The target is a DUF4288 domain-containing protein from Bacillaceae.

Target sequence: MYNWLSIKVVANQRQDDQAAQDTYEFFHDILTEDHLVSDLSVEVSHEYYVVHYRQNGEEDSKKFPVELIEALLTSIENEPKYNHQ

Starting nanobody, numbered sequentially along the chain: QVQLQESGGGLVQAGGSLRLSCAASGTISNIIEMGWYRQAPGKEREFVATILWYGSTYYADSVKGRFTISRDNAKNTVYLQMNSLKPEDTAVYYCAVKGFSPDYPYEPEEYWGQGTQVTVSS

Predicted complex (target, then binder):
């Protein structure tokens, strides 16, 4: 779920990055098709992301620090070579 | 720590091709990107190409259309296919890896190889 959320924020912010879009779809399909996760929703505050989902007939959630989830996006956006020009 | 092993450099005539390889080993939590930089004598080190872990590639304008970066997802190995080489491509080529360490999962660290010489003769 970490990889799915990490790439989700990249794909949303950088919509012209086709590889990020494709990778988001790949991890989304793993969650929904291989792990049978449904009813995915994401809630964000200043401190953390909360992922709500259903699996095995049960509702559950996972919580991730914002800084951890956005670290990939932050690294990309801080590099001039990715944000030119 | 992370160890980077470069190979594939050498001497080639203008218009020729070389393929560089860089294998990363050791303890890296999450690789963000792998790439190549180069430094010619008397010049600053310059960006050549990178590939993000999810497959996005980026190139310096001077190499676009001639160089192709790729990676083996299973081996933490990055490749640089260099075609249509020119004398101005002569440099020491450095592999670089950026990733998060287990101790600092919020700030990325950079690791550098020792470099491999590429010489393009006219």
């Amino acid at each position: 779920m970490y990889n799915w959320l990490s790439i989700k924020v990249v794909a949303n912010q950088r919509q012209d990055d086709q590889a990020a879009q494709d990778t988001y779809e790949f991890f989304h399909d793993i969650l929904t098709e291989d792990h049978l996760v449904s009813d995915l929703s994401v809630e964000v505050s200043h401190e953390y992301y909360v992922v709500h989902y259903r699996q095995n007939g049960e509702e559950d959630s996972k919580k991730f620090p914002v800084e951890l989830i956005e670290a990939l996006l932050t690294s990309i956006e801080n590099e001039p070579k990715y944000n030119h020009q | 720590q992370v160890q980077l092993q470069e190979s594939g450099g050498g001497l080639v005539q203008a218009g020729g091709s070389l393929r560089l390889s860089c294998a990363a080993s050791g303890t890296i939590s999450n690789i963000i990107e792998m790439g190549w930089y180069r430094q010619a004598p008397g010049k600053e080190r310059e960006f050549v190409a990178t590939i993000l872990w999810y497959g996005s590639t980026y190139y310096a304008d001077s190499v676009k259309g001639r160089f192709t970066i790729s990676r083996d997802n299973a081996k933490n190995t990055v490749y640089l296919q260099m075609n249509s080489l020119k004398p101005e491509d002569t440099a020491v080529y450095y592999c670089a890896v950026k990733g998060f360490s287990p101790d600092y999962p919020y700030e990325p660290e950079e690791y550098w190889g020792q470099g491999t010489q590429v010489t393009v003769s006219s």

Every structure and outcome here is a computational prediction, with no experimental confirmation.

## Round 1: Tyr54Trp

For the Tyr54Trp variant, we'd expect binding on par with the parent sequence. The binder's Tyr54, in CDR2, nestles among target residues Ile7, Asp17, Ala19, Ala20, Thr23 and Ile76, and hydrogen bonds to Asp17. Tryptophan keeps that bond and most of the packing, and also reaches the target's Val10 and Leu72. The site seems to accept either large aromatic, and Tyr54 stays.

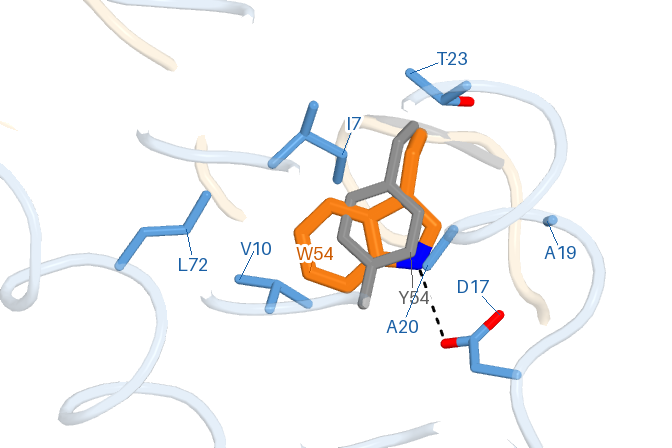
Tyr54Trp, with the old side chain in gray, the new one in orange, and target residues including Ile7, Asp17 and Thr23 in blue. Dashes in these pictures mark polar contacts in a single prediction; the description keeps to bonds found in a majority of the models.

## Round 2: Leu52Phe + Pro108Arg

Our calculations indicate that Leu52Phe + Pro108Arg disfavors complex formation. In the parent sequence, CDR2's Leu52 rests against the target's Ile76 and Tyr82, while CDR3's Pro108 only grazes target Ser75. The variant cannot be placed reliably on the target. Phenylalanine may crowd its neighbors, or losing proline may loosen the loop, and both substitutions are dropped.

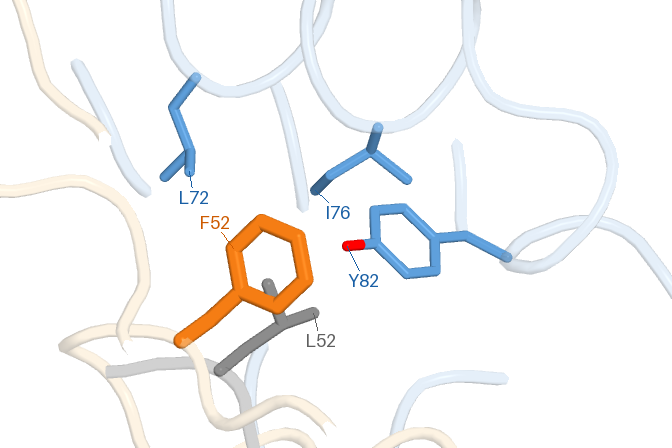
Leu52Phe beside target residues Leu72, Ile76 and Tyr82.

## Round 3: Asn30Trp

Asn30Trp is predicted to weaken binding. The binder's Asn30, in CDR1, has no consistent contact with the target, and the tryptophan variant has no dependable binding pose. The contacts leave this loss unexplained, and Asn30 stays.

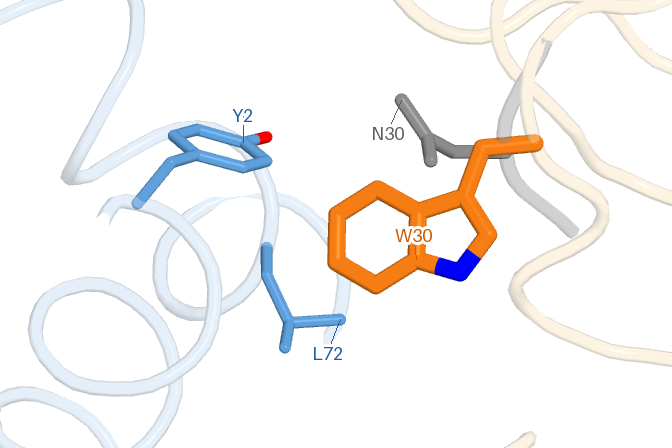
Asn30Trp with target residues Tyr2 and Leu72.

## Round 4: Gly99Arg

The predicted affinity of the Gly99Arg variant, set against the parent sequence, comes out ahead. Neither residue at this CDR3 position makes lasting contact with the target. Next door, however, the binder's Phe100 now reaches target Leu72, while its Lys98 comes near the like-charged target Lys81. Replacing a flexible glycine may help indirectly by reshaping the loop. Arg99 joins the parent sequence.

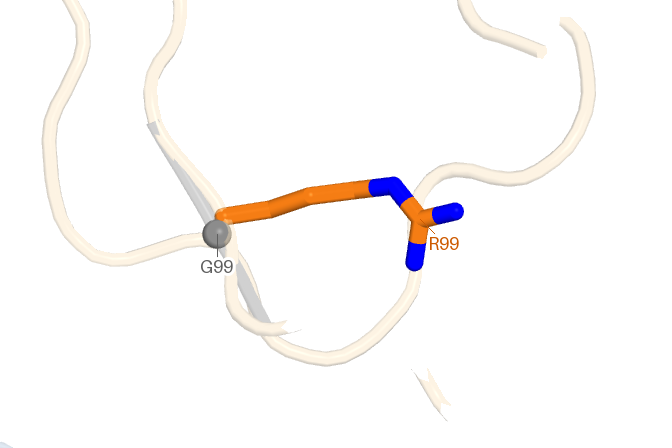
Gly99Arg, with no target residue near enough to draw.

## Round 5: Ile32Tyr + Trp53Asn

Following Ile32Tyr + Trp53Asn, the nanobody is expected to bind far more weakly. CDR1's Ile32 lightly brushes the target's Leu72 and Ser75, and CDR2's Trp53 lies across target Thr23, Phe27 and Leu72. No convincing complex emerges for the variant. A polar asparagine may suit that largely hydrophobic patch poorly, or tyrosine may be too bulky at position 32. Neither is kept.

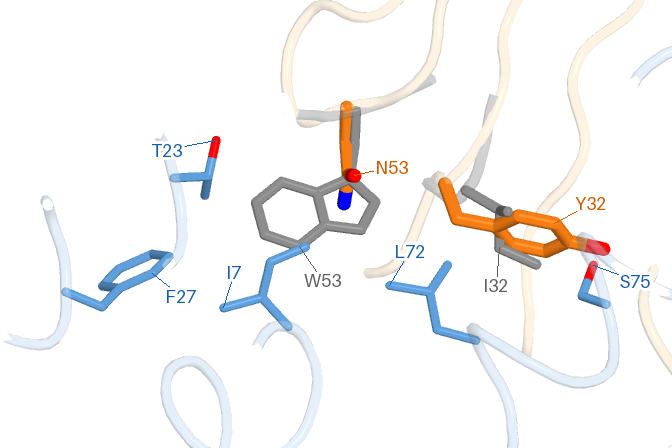
Ile32Tyr + Trp53Asn laid onto the parent's pose, with target residues Thr23, Phe27, Leu72 and Ser75.

## Round 6: Tyr54Asn

Against this target, Tyr54Asn makes for a far worse predicted binder. The binder's tyrosine ring covers a broad surface that includes target Ile7, Ala20, Leu72 and Ile76, and without it the pose becomes uncertain. Asparagine can still form hydrogen bonds, but it is probably too small and polar to fill a space that tyrosine and tryptophan both occupy well. Tyr54 remains.

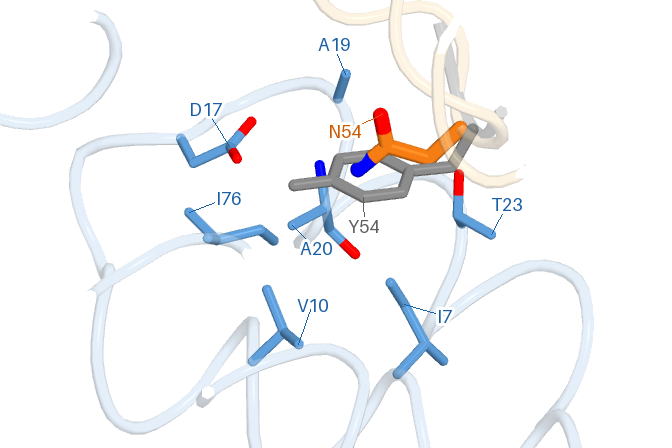
Tyr54Asn laid onto the parent's pose, among target residues Ile7, Asp17, Ala20 and Ile76.

## Round 7: Phe100Tyr + Pro105Tyr

For the Phe100Tyr + Pro105Tyr variant, we'd expect weaker binding than for the parent sequence. In CDR3, Phe100 sits against the target's Ala71 and Leu72, whereas Tyr100 only skims target Tyr2 and Leu68. The new Tyr105 does meet target Glu67 and Leu68, where proline had no stable contact. That gain may not repay the packing lost at position 100, though the two effects cannot be separated. Both are set aside.

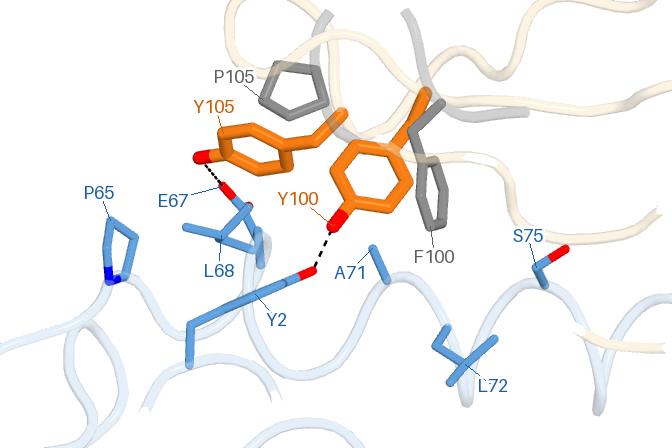
Phe100Tyr + Pro105Tyr near target residues Tyr2, Glu67, Leu68, Ala71 and Leu72.

## Round 8: Glu33Asp

Our calculations indicate that Glu33Asp favors complex formation. CDR1's Glu33 forms a salt bridge with the target's Lys81, and both hydrogen bonds to and presses against its Tyr82. Aspartate, one carbon shorter, keeps both polar interactions and gives up the packing. The shorter acid may reach the same partners with less strain or less loss of flexibility. Asp33 is carried forward.

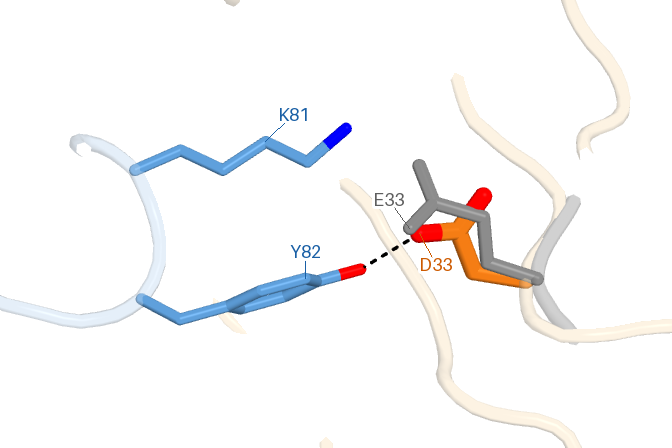
Glu33Asp beside target residues Lys81 and Tyr82.

## Round 9: Tyr54Asp

Tyr54Asp is predicted to weaken binding sharply. The binder again loses the ring that spans the target's Ile7, Ala20 and Ile76, and again has no trustworthy pose. Aspartate likely shares asparagine's size problem, and it would also put a negative charge in a mostly nonpolar site beside target Asp17. The parent sequence keeps its tyrosine.

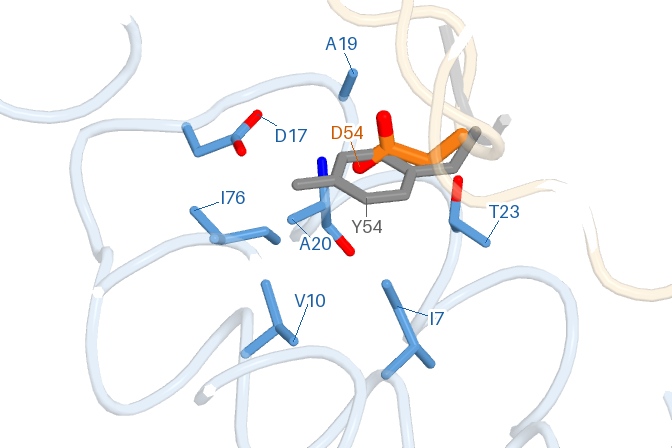
Tyr54Asp laid onto the parent's pose, with target residues Ile7, Asp17, Thr23 and Ile76.

## Round 10: Leu52Val + Tyr59His

The computed affinity of Leu52Val + Tyr59His comes out far behind that of the parent sequence. Of these two CDR2 positions, 52 keeps its contact with target Tyr82 but loses target Ile76, while 59 has no regular target contact before or after. Elsewhere, the binder's Ile32 and Tyr54 gain some packing, and its Pro105 loses a contact with target Leu68. Valine may be too short, but an indirect effect of histidine is also possible. The pair is discarded.

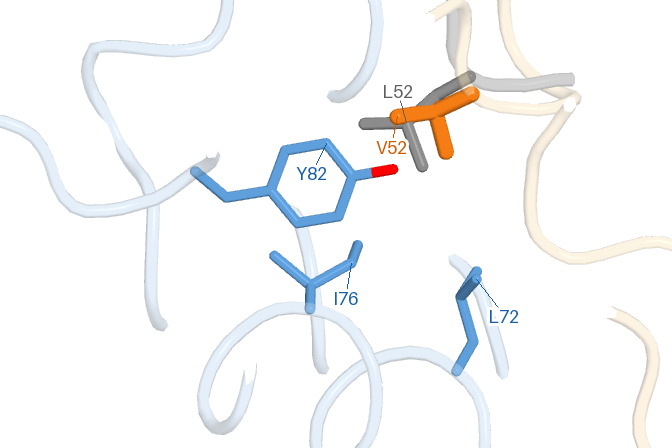
Leu52Val with target residues Leu72, Ile76 and Tyr82.

## Round 11: Tyr58Ser + Phe100Leu

Following Tyr58Ser + Phe100Leu, the nanobody is predicted to bind more weakly. In CDR2, Ser58 still touches target Tyr82 and adds a hydrogen bond to the backbone of target Lys81. In CDR3, Leu100 keeps target Ala71 but misses Leu72. Among other shifts, the binder's Ser56 loses its hydrogen bond to target Asp17. Shrinking either aromatic could account for the decline, and neither substitution is retained.

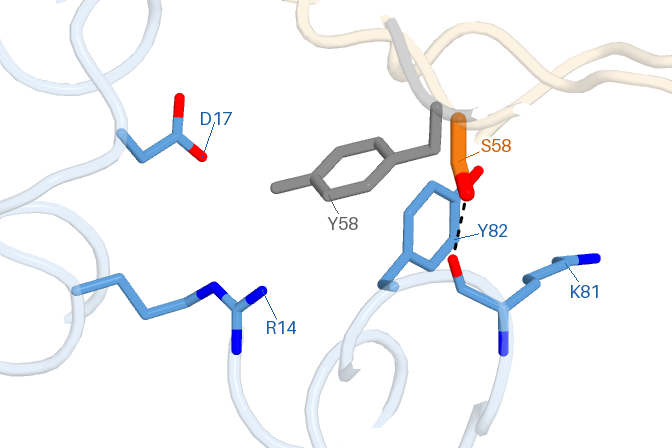
Tyr58Ser near target residues Arg14, Asp17, Lys81 and Tyr82.

## Round 12: Trp53Ile + Tyr106Arg

Against this target, Trp53Ile + Tyr106Arg makes for a better predicted binder. CDR3's Tyr106 only glances off the target's Glu67, Leu68 and Ala71, whereas arginine lies along Glu67 and forms a salt bridge with it. In CDR2, Ile53 keeps target Leu72 while giving up Thr23 and Phe27.

The wider interface adjusts too. The binder's Ile32 settles against target Leu72 and Ser75, and its Tyr54 reaches target Val10, but binder Asp33 loses its salt bridge to target Lys81 and binder Phe100 leaves Leu72. The new charge pair is a plausible source of the gain, although neither substitution is tested alone. Both enter the parent sequence.

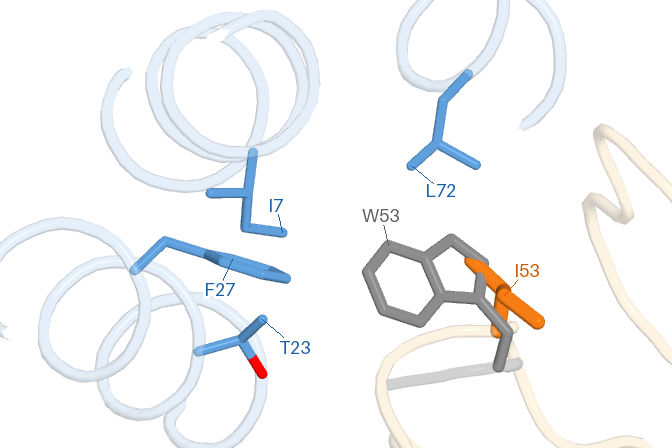
Trp53Ile with target residues Ile7, Thr23, Phe27 and Leu72.

## Round 13: Leu52Tyr

For the Leu52Tyr variant, we'd expect much weaker binding than for the parent sequence. The binder's leucine fits against target Ile76 and Tyr82, while tyrosine leaves no well-defined complex. This single substitution suggests a space too tight for an aromatic ring. The earlier pairs containing phenylalanine and valine are also consistent with a preference for leucine's size and shape, and Leu52 stays.

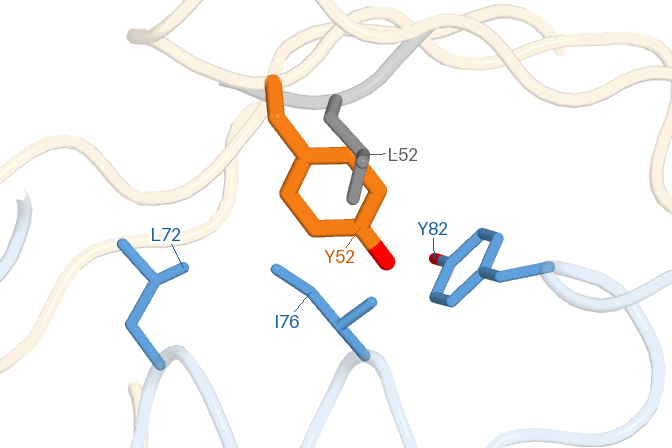
Leu52Tyr beside target residues Leu72, Ile76 and Tyr82.

## Round 14: Asp33Gln

Our calculations indicate that Asp33Gln strongly disfavors complex formation. At this stage the binder's Asp33 touches and hydrogen bonds to target Tyr82, and glutamine does the same. Elsewhere, binder Thr50 loses contact with target Lys81, and binder Glu110 approaches the like-charged target Glu79. These shifts hardly explain so large a loss. Since aspartate also outperforms glutamate, a short acidic side chain may fit best here, and Asp33 is kept.

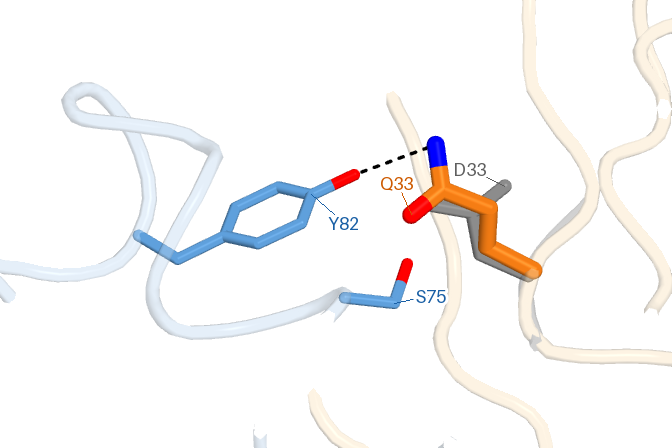
Asp33Gln with target residues Ser75 and Tyr82.

## Round 15: Ser56Asp

Ser56Asp weakens predicted binding. CDR2's Ser56 hydrogen bonds to the target's Asp17, and the substitution replaces that bond with two negative charges side by side. Repulsion and the loss of a hydrogen bond donor are the likely costs. Serine remains in the parent sequence.

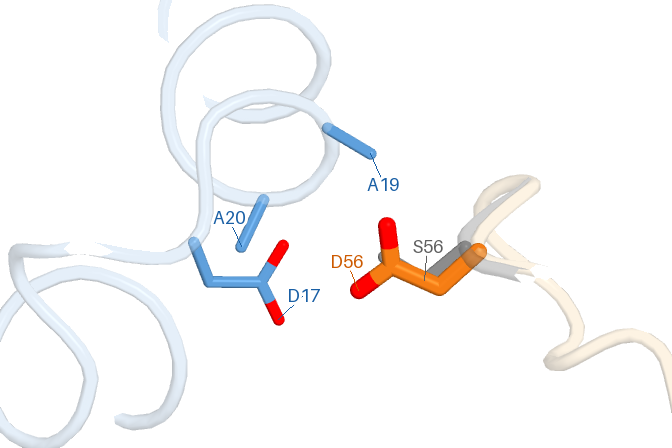
Ser56Asp near target residues Asp17, Ala19 and Ala20.

## Round 16: Glu110Lys

The modelled affinity of the Glu110Lys variant, set against the parent sequence, comes out even. CDR3's Glu110 has no persistent target contact at this point. Lysine comes near the target's Lys81 without an evident penalty, perhaps because two long, flexible side chains can keep their charges in water. Glu110 stays.

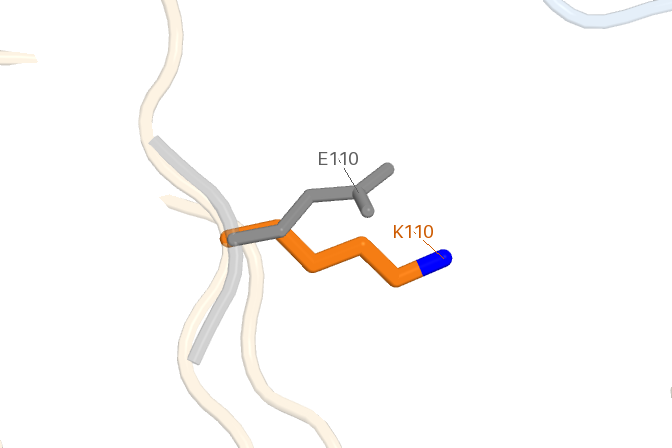
Glu110Lys, with no target residue close enough to show.

## Round 17: Tyr58Phe

Following Tyr58Phe, the nanobody is expected to bind about as strongly as before. Removing the hydroxyl from the binder's Tyr58 costs a hydrogen bond to target Arg14, but the ring still leans on target Tyr82. That bond appears to add little, as is common when water can supply a replacement. Tyr58 is retained.

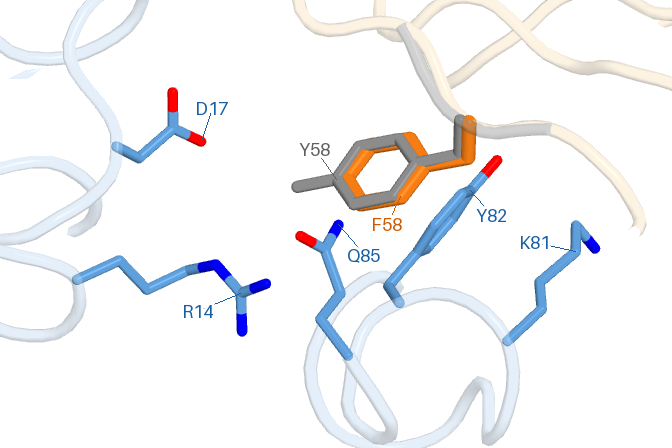
Tyr58Phe among target residues Arg14, Asp17, Lys81 and Tyr82.

## What this target wants from a binder

The best design carries Glu33Asp + Trp53Ile + Gly99Arg + Tyr106Arg. It is predicted to bind far better than the starting nanobody, with a confidently modelled interface.

Final sequence: QVQLQESGGGLVQAGGSLRLSCAASGTISNIIDMGWYRQAPGKEREFVATILIYGSTYYADSVKGRFTISRDNAKNTVYLQMNSLKPEDTAVYYCAVKRFSPDYPREPEEYWGQGTQVTVSS

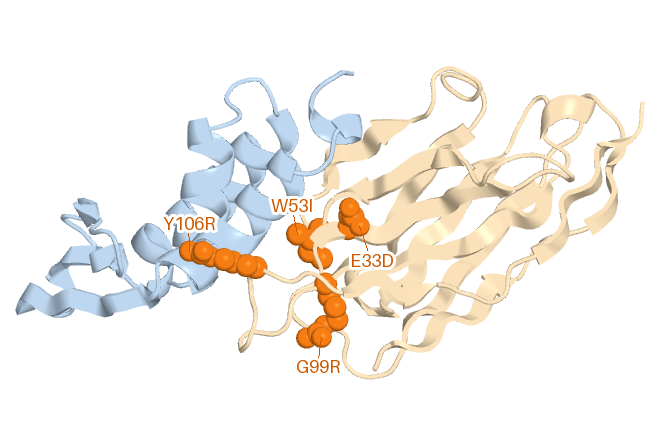
The final complex, with the target in pale blue, the binder in pale orange, and side chains that differ from the start as orange spheres.

The predictions favor a hydrophobic center built on the binder's CDR2. Position 54 needs a large aromatic, tyrosine or tryptophan, to cover the target around Ile7, Ala20 and Ile76 while hydrogen bonding to Asp17. Position 52 does best with leucine against target Ile76 and Tyr82. Position 53 can make do with isoleucine on target Leu72, at least alongside Arg106, and position 58 accepts tyrosine or phenylalanine.

Around that center, the predictions favor matched polar partners: aspartate at binder position 33 by target Tyr82, and serine at 56 by target Asp17. The binder's Tyr37, Phe47 and Thr50 hold target Lys81, and its Lys98 pairs with target Glu79, though none of these is varied. In CDR3, the favored design has arginine at 99, apparently acting indirectly, phenylalanine at 100 against target Ala71, and arginine at 106 opposite target Glu67.

The clearest things to avoid, according to the predictions, are a small polar residue at binder position 54, tyrosine at 52, glutamine at 33, tryptophan at 30, and a negative charge facing the target's Asp17.